Scientist: How does a binder grip a surface that offers so few large side chains? This site on a bacterial SRPBCC family protein combines a helical stretch rich in alanine with leucines, phenylalanines and several aspartates, so a partner has to accommodate both nonpolar surface and negative charge.

The target sequence is: MATIIRQTTIDVTPAEAWAALEDFGAVHRRLAAGFVATCTLDAPEVRAITFVNGAAARERLVGVDHDARRLAYSVIESGLGFSHHNAAAQVVEQGERTVFVWTTDLLPDDLADAVAGLMDAGLAAIKATLEHQQPAQ

The starting minibinder, of 83 residues, is: NDLEKEMAEGALEGLFSFLDVIEKRIENGDKDNDKERLRNVFEEFVDLIISLIENLEGEDKEKAKERLEESFERFEKLKERLN

The two are predicted to dock like this:
């Protein structure tokens, strides 16, 4: 059984970070450009994505809590062979900082460190995407 | 630039940590390792890292390529130890 928690600070407002995160079908453009290459919605709650290497995944939206700025999803198809996957991304405020917190629960647990590395790469892309797409306020 | 470097380094650290897990399971006598699954995971990870490395330039790119080559060598040695 593996649970992974990773986080990064992002120099945008919590509202700006949340607006990008909650736009489920725009992950490749608004949230993780340079890491996620394409995204289409097979259904309102299912996104079909490719990563920059061409690997494909399908992700199902599990829940959205606008008050907590938390989005939960599950990878339901991928080349990594998960027997179980659930993840959540949450935008939290710590003093004047915006923090993006990403949690993944998965099986089999021998994938944990590989997925943690992917999440670290993804967080770097998320930080860059949000900080470079910061709109003029 | 620094962002592309951070992404590539994070993915590389994850790849080496995956190899550490495989090695520890071998050392602990775990015989239920699925070679084909582990190879598929390794190759998927490597393909992503290759894509990230293409965004690097100069010495950063060459250093990342060297680390990736290390991962191939290490994985080949680990495969010889799997049953």
């Amino acid at each position: 059984m593996a649970t992974i928690i990773r986080q990064t600070t992002i120099d945008v407002t919590p509202a700006e970070a949340w607006a990008a995160l909650e736009d489920f079908g725009a992950v490749h453009r608004r949230l993780a450009a340079g890491f996620v290459a394409t995204c289409t919605l097979d259904a309102p709650e299912v996104r079909a994505i490719t990563f920059v290497n061409g690997a494909a995944a399908r992700e199902r939206l599990v829940g959205v809590d606008h008050d907590a700025r938390r989005l939960a999803y599950s990878v339901i198809e991928s080349g990594l062979g998960f027997s179980h996957h659930n993840a959540a991304a949450q935008v939290v405020e710590q003093g004047e900082r915006t923090v993006f917190v990403w949690t993944t629960d998965l099986l089999p647990d021998d994938l944990a460190d590989a997925v943690a590395g992917l999440m670290d790469a993804g967080l770097a892309a998320i930080k860059a995407t949000l900080e470079h797409q910061q709109p003029a306020q | 630039n620094d962002l592309e470097k951070e992404m590539a380094e994070g993915a590389l650290e994850g790849l080496f940590s995956f190899l550490d897990v495989i090695e520890k399971r071998i050392e602990n006598g775990d015989k239920d390792n699925d070679k084909e699954r582990l190879r598929n995971v390794f190759e998927e990870f490597v393909d992503l890292i290759i894509s990230l490395i293409e965004n690097l330039e100069g010495e950063d790119k060459e250093k990342a390529k060297e680390r990736l080559e290390e991962s191939f060598e290490r994985f080949e040695k680990l495969k010889e130890r799997l049953n």

Colleague: Every structure and binding effect we discuss is predicted, not measured. Each design is compared with the template, meaning the best design so far. The starting binder has no reliably predicted position on the target.

Scientist: What comes of changing binder glycine 14 to lysine in helix 1, with leucine 38 to isoleucine in helix 2?

Colleague: The calculation disfavors the pair. Lysine adds length and charge, but neither version docks convincingly, so contacts cannot explain the result.

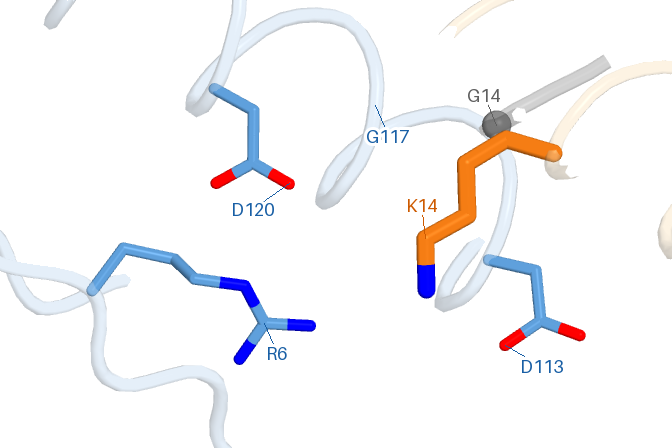
Glycine 14 to lysine, with the old side chain gray, the new one orange, and target Arg6, Asp113, Gly117 and Asp120 blue. Here and below, any dashes link polar atoms that lie close in one sampled model; only those that persist from model to model count as bonds in the text.

Scientist: And valine 21 to leucine in helix 1, with leucine 52 to glutamate in helix 2?

Colleague: The modelled interface deteriorates. One side chain grows and the other turns acidic; the placement stays uncertain.

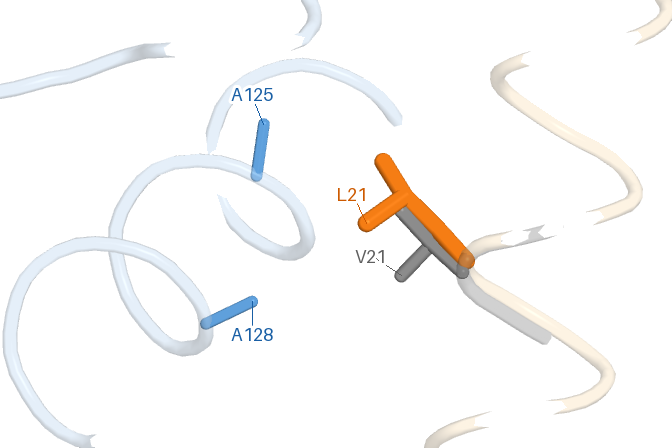
Valine 21 to leucine near target Ala125 and Ala128, with the old binder overlaid on the new pose.

Scientist: What about glycine 14 to tyrosine, with leucine 48 to methionine in helix 2?

Colleague: That is expected to reduce affinity. An aromatic ring and a more flexible nonpolar chain leave the binding mode unresolved.

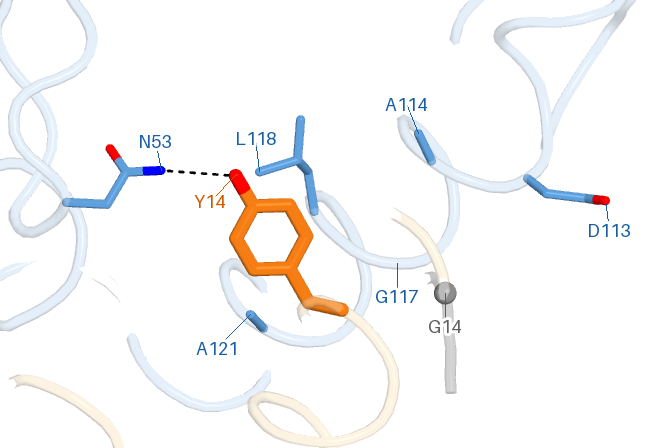
Glycine 14 to tyrosine, with target Asp113, Ala114, Gly117 and Leu118.

Scientist: Alanine 11 to lysine, in helix 1?

Colleague: It is disfavored by the calculation. A methyl group becomes a long, charged chain, with no dependable contacts to interpret.

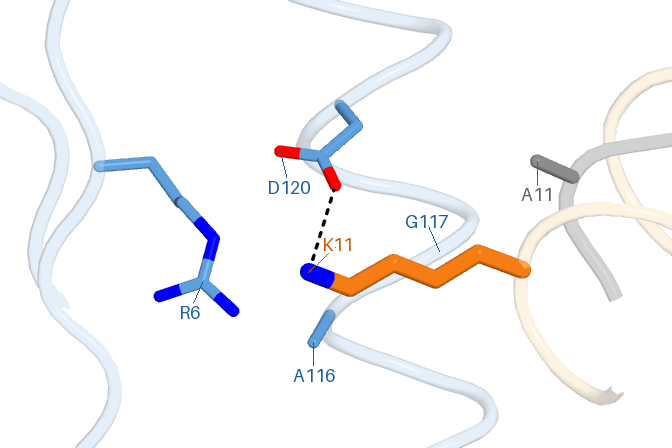
Alanine 11 to lysine near target Arg6, Gly117 and Asp120, with the old binder superimposed.

Scientist: Methionine 7 to tyrosine, a turn earlier?

Colleague: The modelled interface deteriorates. A rigid ring replaces a flexible chain, though where it lies on the target is unclear.

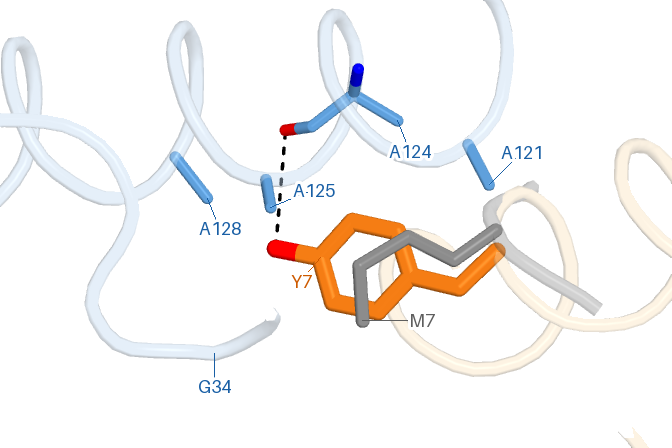
Methionine 7 to tyrosine, with target Gly34, Ala121, Ala124 and Ala125.

Scientist: How does valine 21 to leucine fare alone?

Colleague: It is expected to reduce affinity. Leucine is thus unhelpful even without Glu52, although the uncertain docking hides the reason.

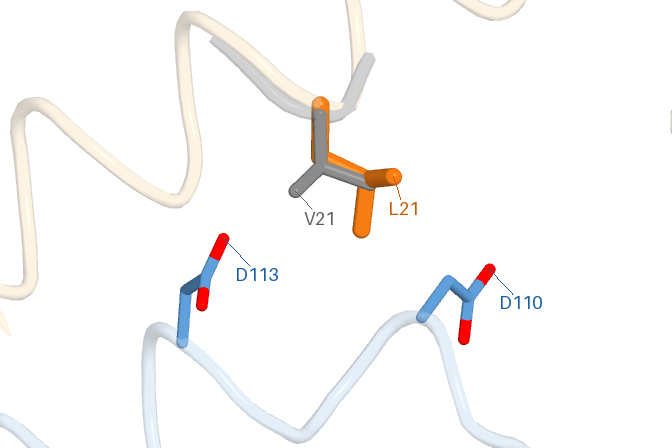
Valine 21 to leucine, with target Asp110 and Asp113.

Scientist: Methionine 7 to lysine, with alanine 11 to leucine?

Colleague: The calculation disfavors them. They shift nonpolar bulk along helix 1 and add a charge, without yielding a credible pose.

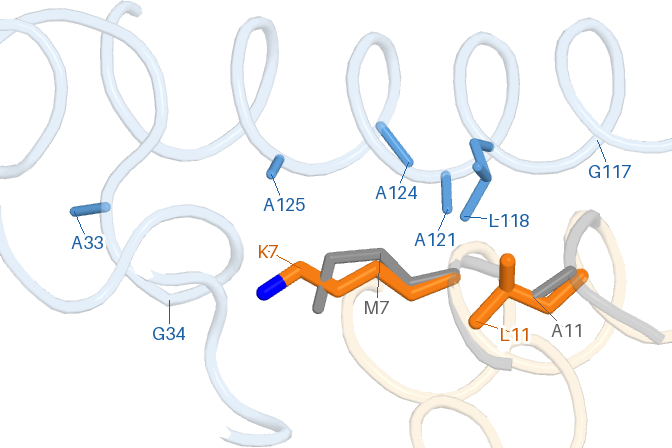
Methionine 7 to lysine and alanine 11 to leucine, with target Gly34, Leu118, Ala121 and Ala125.

Scientist: Phenylalanine 18 to alanine, in helix 1?

Colleague: The modelled interface deteriorates. Losing the ring may cost packing within the binder or against the target, but neither pose is firm enough to tell.

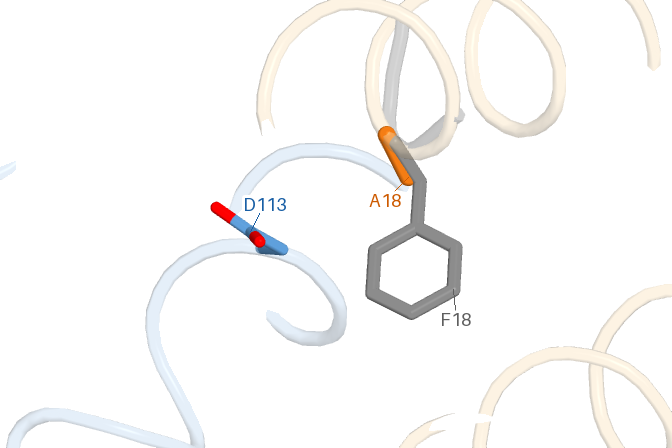
Phenylalanine 18 to alanine near target Asp113, with the old binder superimposed.

Scientist: And next door, serine 17 to tyrosine?

Colleague: That is expected to reduce affinity. The hydroxyl now sits on a much larger side chain, whose partners remain uncertain.

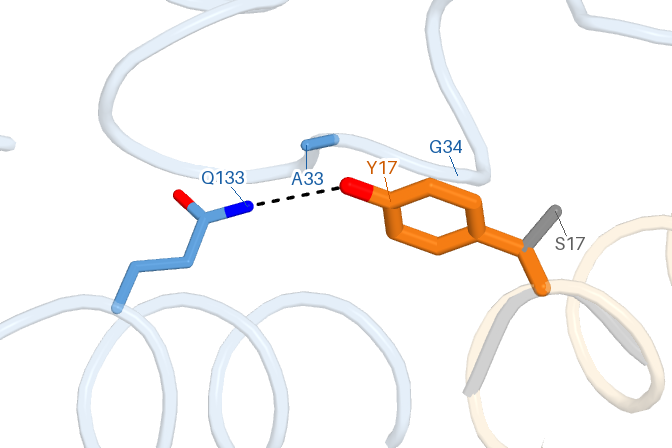
Serine 17 to tyrosine near target Ala33, Gly34 and Gln133, with the old binder superimposed.

Scientist: What of glycine 14 to valine and valine 21 to serine, plus valine 41 to methionine in helix 2?

Colleague: The combination is disfavored by the calculation. There is no trustworthy placement, and no single change can take the blame.

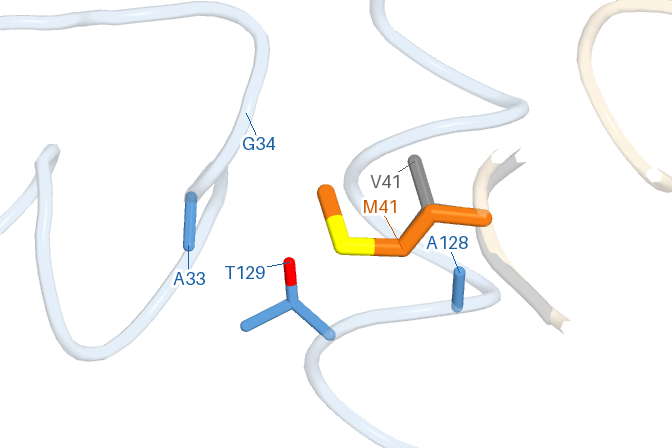
Valine 41 to methionine near target Ala33, Gly34, Ala128 and Thr129, with the old binder superimposed.

Scientist: Leucine 48 to glutamate?

Colleague: The modelled interface deteriorates. Burying a carboxylate in place of leucine is generally costly, but without a settled pose that is conjecture.

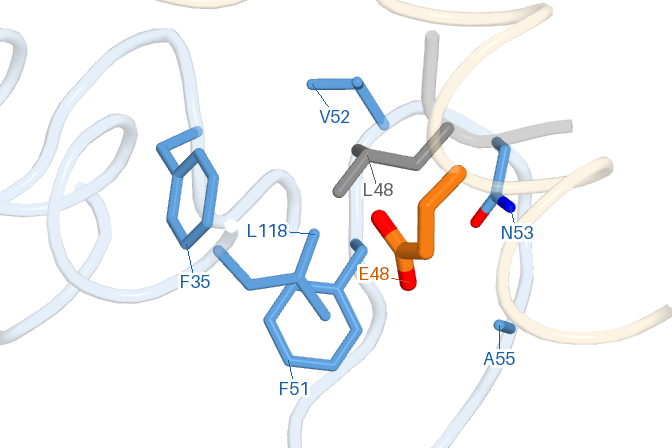
Leucine 48 to glutamate, with target Phe35, Phe51, Asn53 and Leu118.

Scientist: Glycine 14 to tyrosine, with arginine 25 to histidine in helix 1?

Colleague: The calculation disfavors this pair, with no reliable contacts to say why. The starting sequence is still the template.

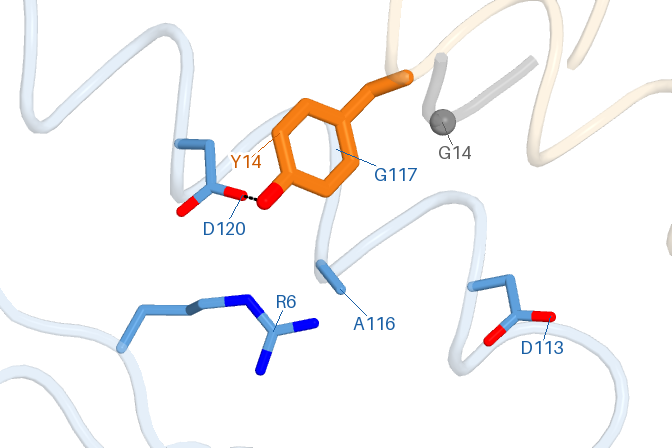
Glycine 14 to tyrosine, with target Arg6, Asp113, Gly117 and Asp120.

Scientist: Leucine 3 to tyrosine in helix 1, with aspartate 47 to serine in helix 2?

Colleague: The modelled interface improves, and both changes enter the template. The binder now has a defined pose. Its Tyr3 rests against target Ala128 and hydrogen-bonds to the backbone of target Ala33, while its Ser47 grazes target Asn53. A flat ring plausibly suits an alanine surface, and shedding a negative charge may help near an acidic site, but their contributions cannot be separated.

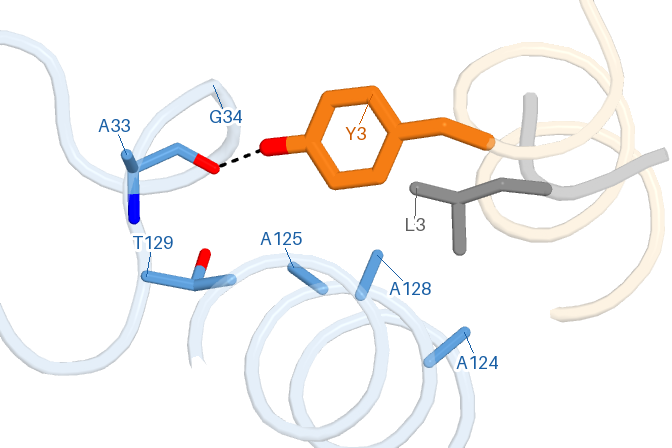
Leucine 3 to tyrosine, with target Ala33, Ala124, Ala125 and Ala128.

Scientist: Arginine 25 to lysine?

Colleague: This is expected to enhance affinity greatly, and it is carried forward. Binder Arg25 lies against target Asp110 and hydrogen-bonds to the backbone of target Asp109; Lys25 instead forms a salt bridge with Asp110. The charge is the same, so the shorter chain presumably positions it better.

Distant contacts shift too. Binder Tyr3 trades its hydrogen bond to target Ala33 for one to Glu131 and meets Lys127. Binder Met7 leaves target Gly34 and gains Ala121, and binder Val21 leaves target Asp113. The benefit may therefore extend beyond the salt bridge.

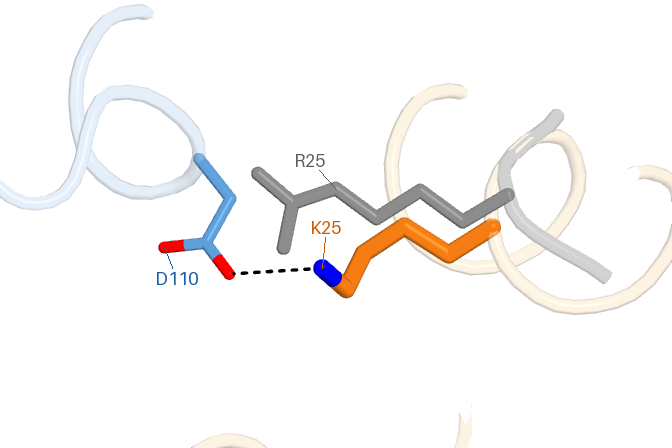
Arginine 25 to lysine near target Asp110, with the old binder superimposed.

Scientist: Asparagine 28 to alanine in helix 1, with phenylalanine 45 to isoleucine and leucine 52 to tyrosine in helix 2?

Colleague: The calculation strongly favors this design, which becomes the template. Binder position 28 makes no persistent target contact in either form. Binder Phe45 covers target Ala114, Gly117 and Leu118, whereas Ile45 keeps only Ala114. Binder Leu52 merely brushes target Gly34, Val52 and Ala121, whereas Tyr52 settles against Val52 and Ala121.

Elsewhere, binder Met7 gains target Phe35 and binder Glu44 gains target Leu80. Binder Tyr3 exchanges target Lys127, Glu131 and His132 for Ala124. Less bulk at 45 and more at 52 may seat the helix better, and alanine may stabilize helix 1, but no change is isolated.

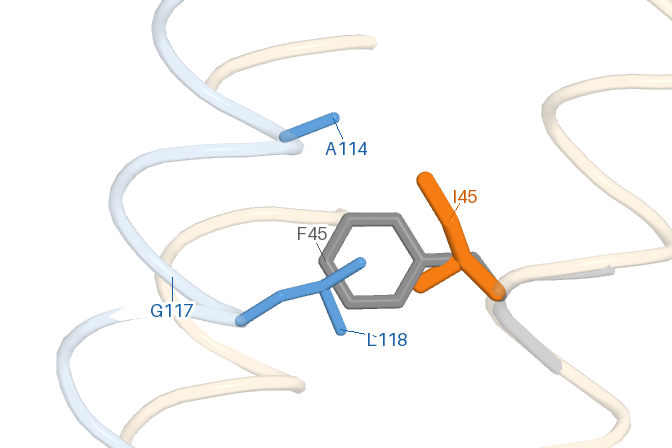
Phenylalanine 45 to isoleucine, with target Ala114, Gly117 and Leu118.

Scientist: Valine 21 to lysine, with glutamate 44 to phenylalanine in helix 2?

Colleague: The modelled interface deteriorates sharply, so the template stands. Binder Val21 touches target Asp110, while Lys21 lies against Asp113 without forming a salt bridge. Binder Glu44 touches target Leu80, while Phe44 reaches target Phe51, Ala55 and Leu118, and its backbone hydrogen-bonds to Asn53.

Binder Tyr52 gains a hydrogen bond to the backbone of target Gly34, and binder Tyr3 swaps target Ala124 for His132. However, binder Met7 loses target Phe35, and binder Leu48 loses target Leu118. The new ring may gain its contacts by displacing existing ones, though the lysine could also be responsible.

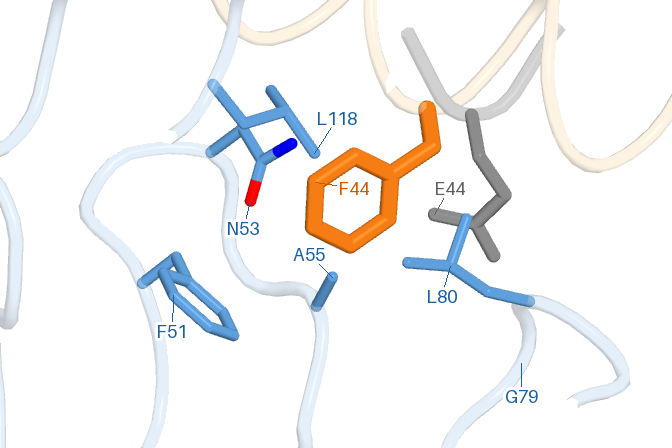
Glutamate 44 to phenylalanine, with target Phe51, Asn53, Ala55, Leu80 and Leu118.

Scientist: Leucine 48 to methionine, on its own?

Colleague: It is expected to reduce affinity substantially and is not kept. Both side chains contact target Asn53 and Leu118, but binder Ser47 no longer rests against Asn53. That small difference hardly explains so large an effect. Perhaps branched leucine fills the space better than flexible methionine.

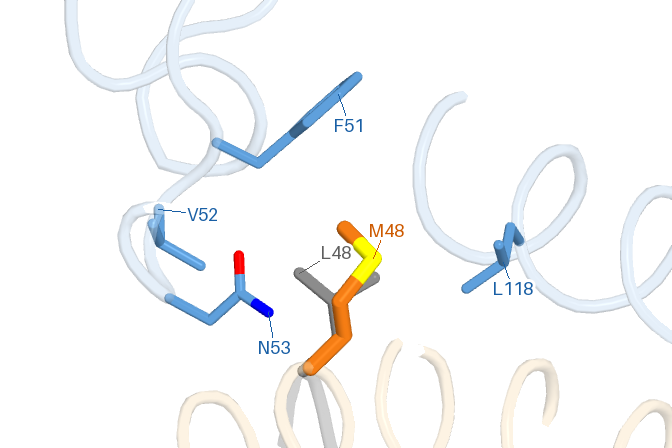
Leucine 48 to methionine, with target Phe51, Val52, Asn53 and Leu118.

Scientist: Which design comes out best overall?

Colleague: The one carrying Tyr3, Lys25, Ala28, Ile45, Ser47 and Tyr52. The calculation favors it far above the start, and its interface is predicted with confidence.

Its sequence is: NDYEKEMAEGALEGLFSFLDVIEKKIEAGDKDNDKERLRNVFEEIVSLIISYIENLEGEDKEKAKERLEESFERFEKLKERLN

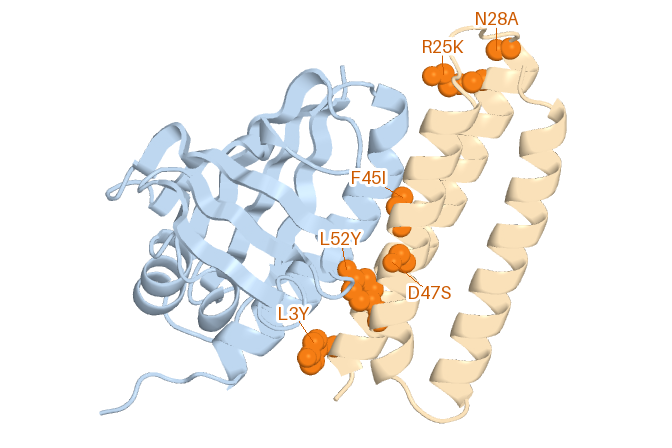
The whole final complex, with the target pale blue, the binder pale orange, and side chains that differ from the start as orange spheres.

Scientist: So what does this target want from a binder?

Colleague: The predictions favor broad side chains over the target's small ones: binder Tyr3 on target Ala124, Ala125 and Ala128, Met7 on target Phe35, Ala121 and Ala125, and Tyr52 on target Val52 and Ala121. The nonpolar face continues with binder Phe18 and Ile45 on target Ala114, Val41 on target Leu111, and Leu48 on target Leu118 and Asn53.

They also favor positive charge at target Asp110, where binder Lys25 and Arg37 form salt bridges and compact Val21 sits alongside. Small polar residues border target Asn53, with binder Ser47 hydrogen-bonding to it and Ser51 resting against it.

Single changes in a defined pose give the clearest support for lysine at 25 and leucine at 48; the other retained changes are supported only in groups. The calculation disfavors methionine at 48, and Lys21 combined with Phe44. More tentatively, given the uncertain poses, it argues against glutamate at 48, removing the Phe18 ring, and the larger side chains tried at binder positions 7, 11, 14, 17 and 21.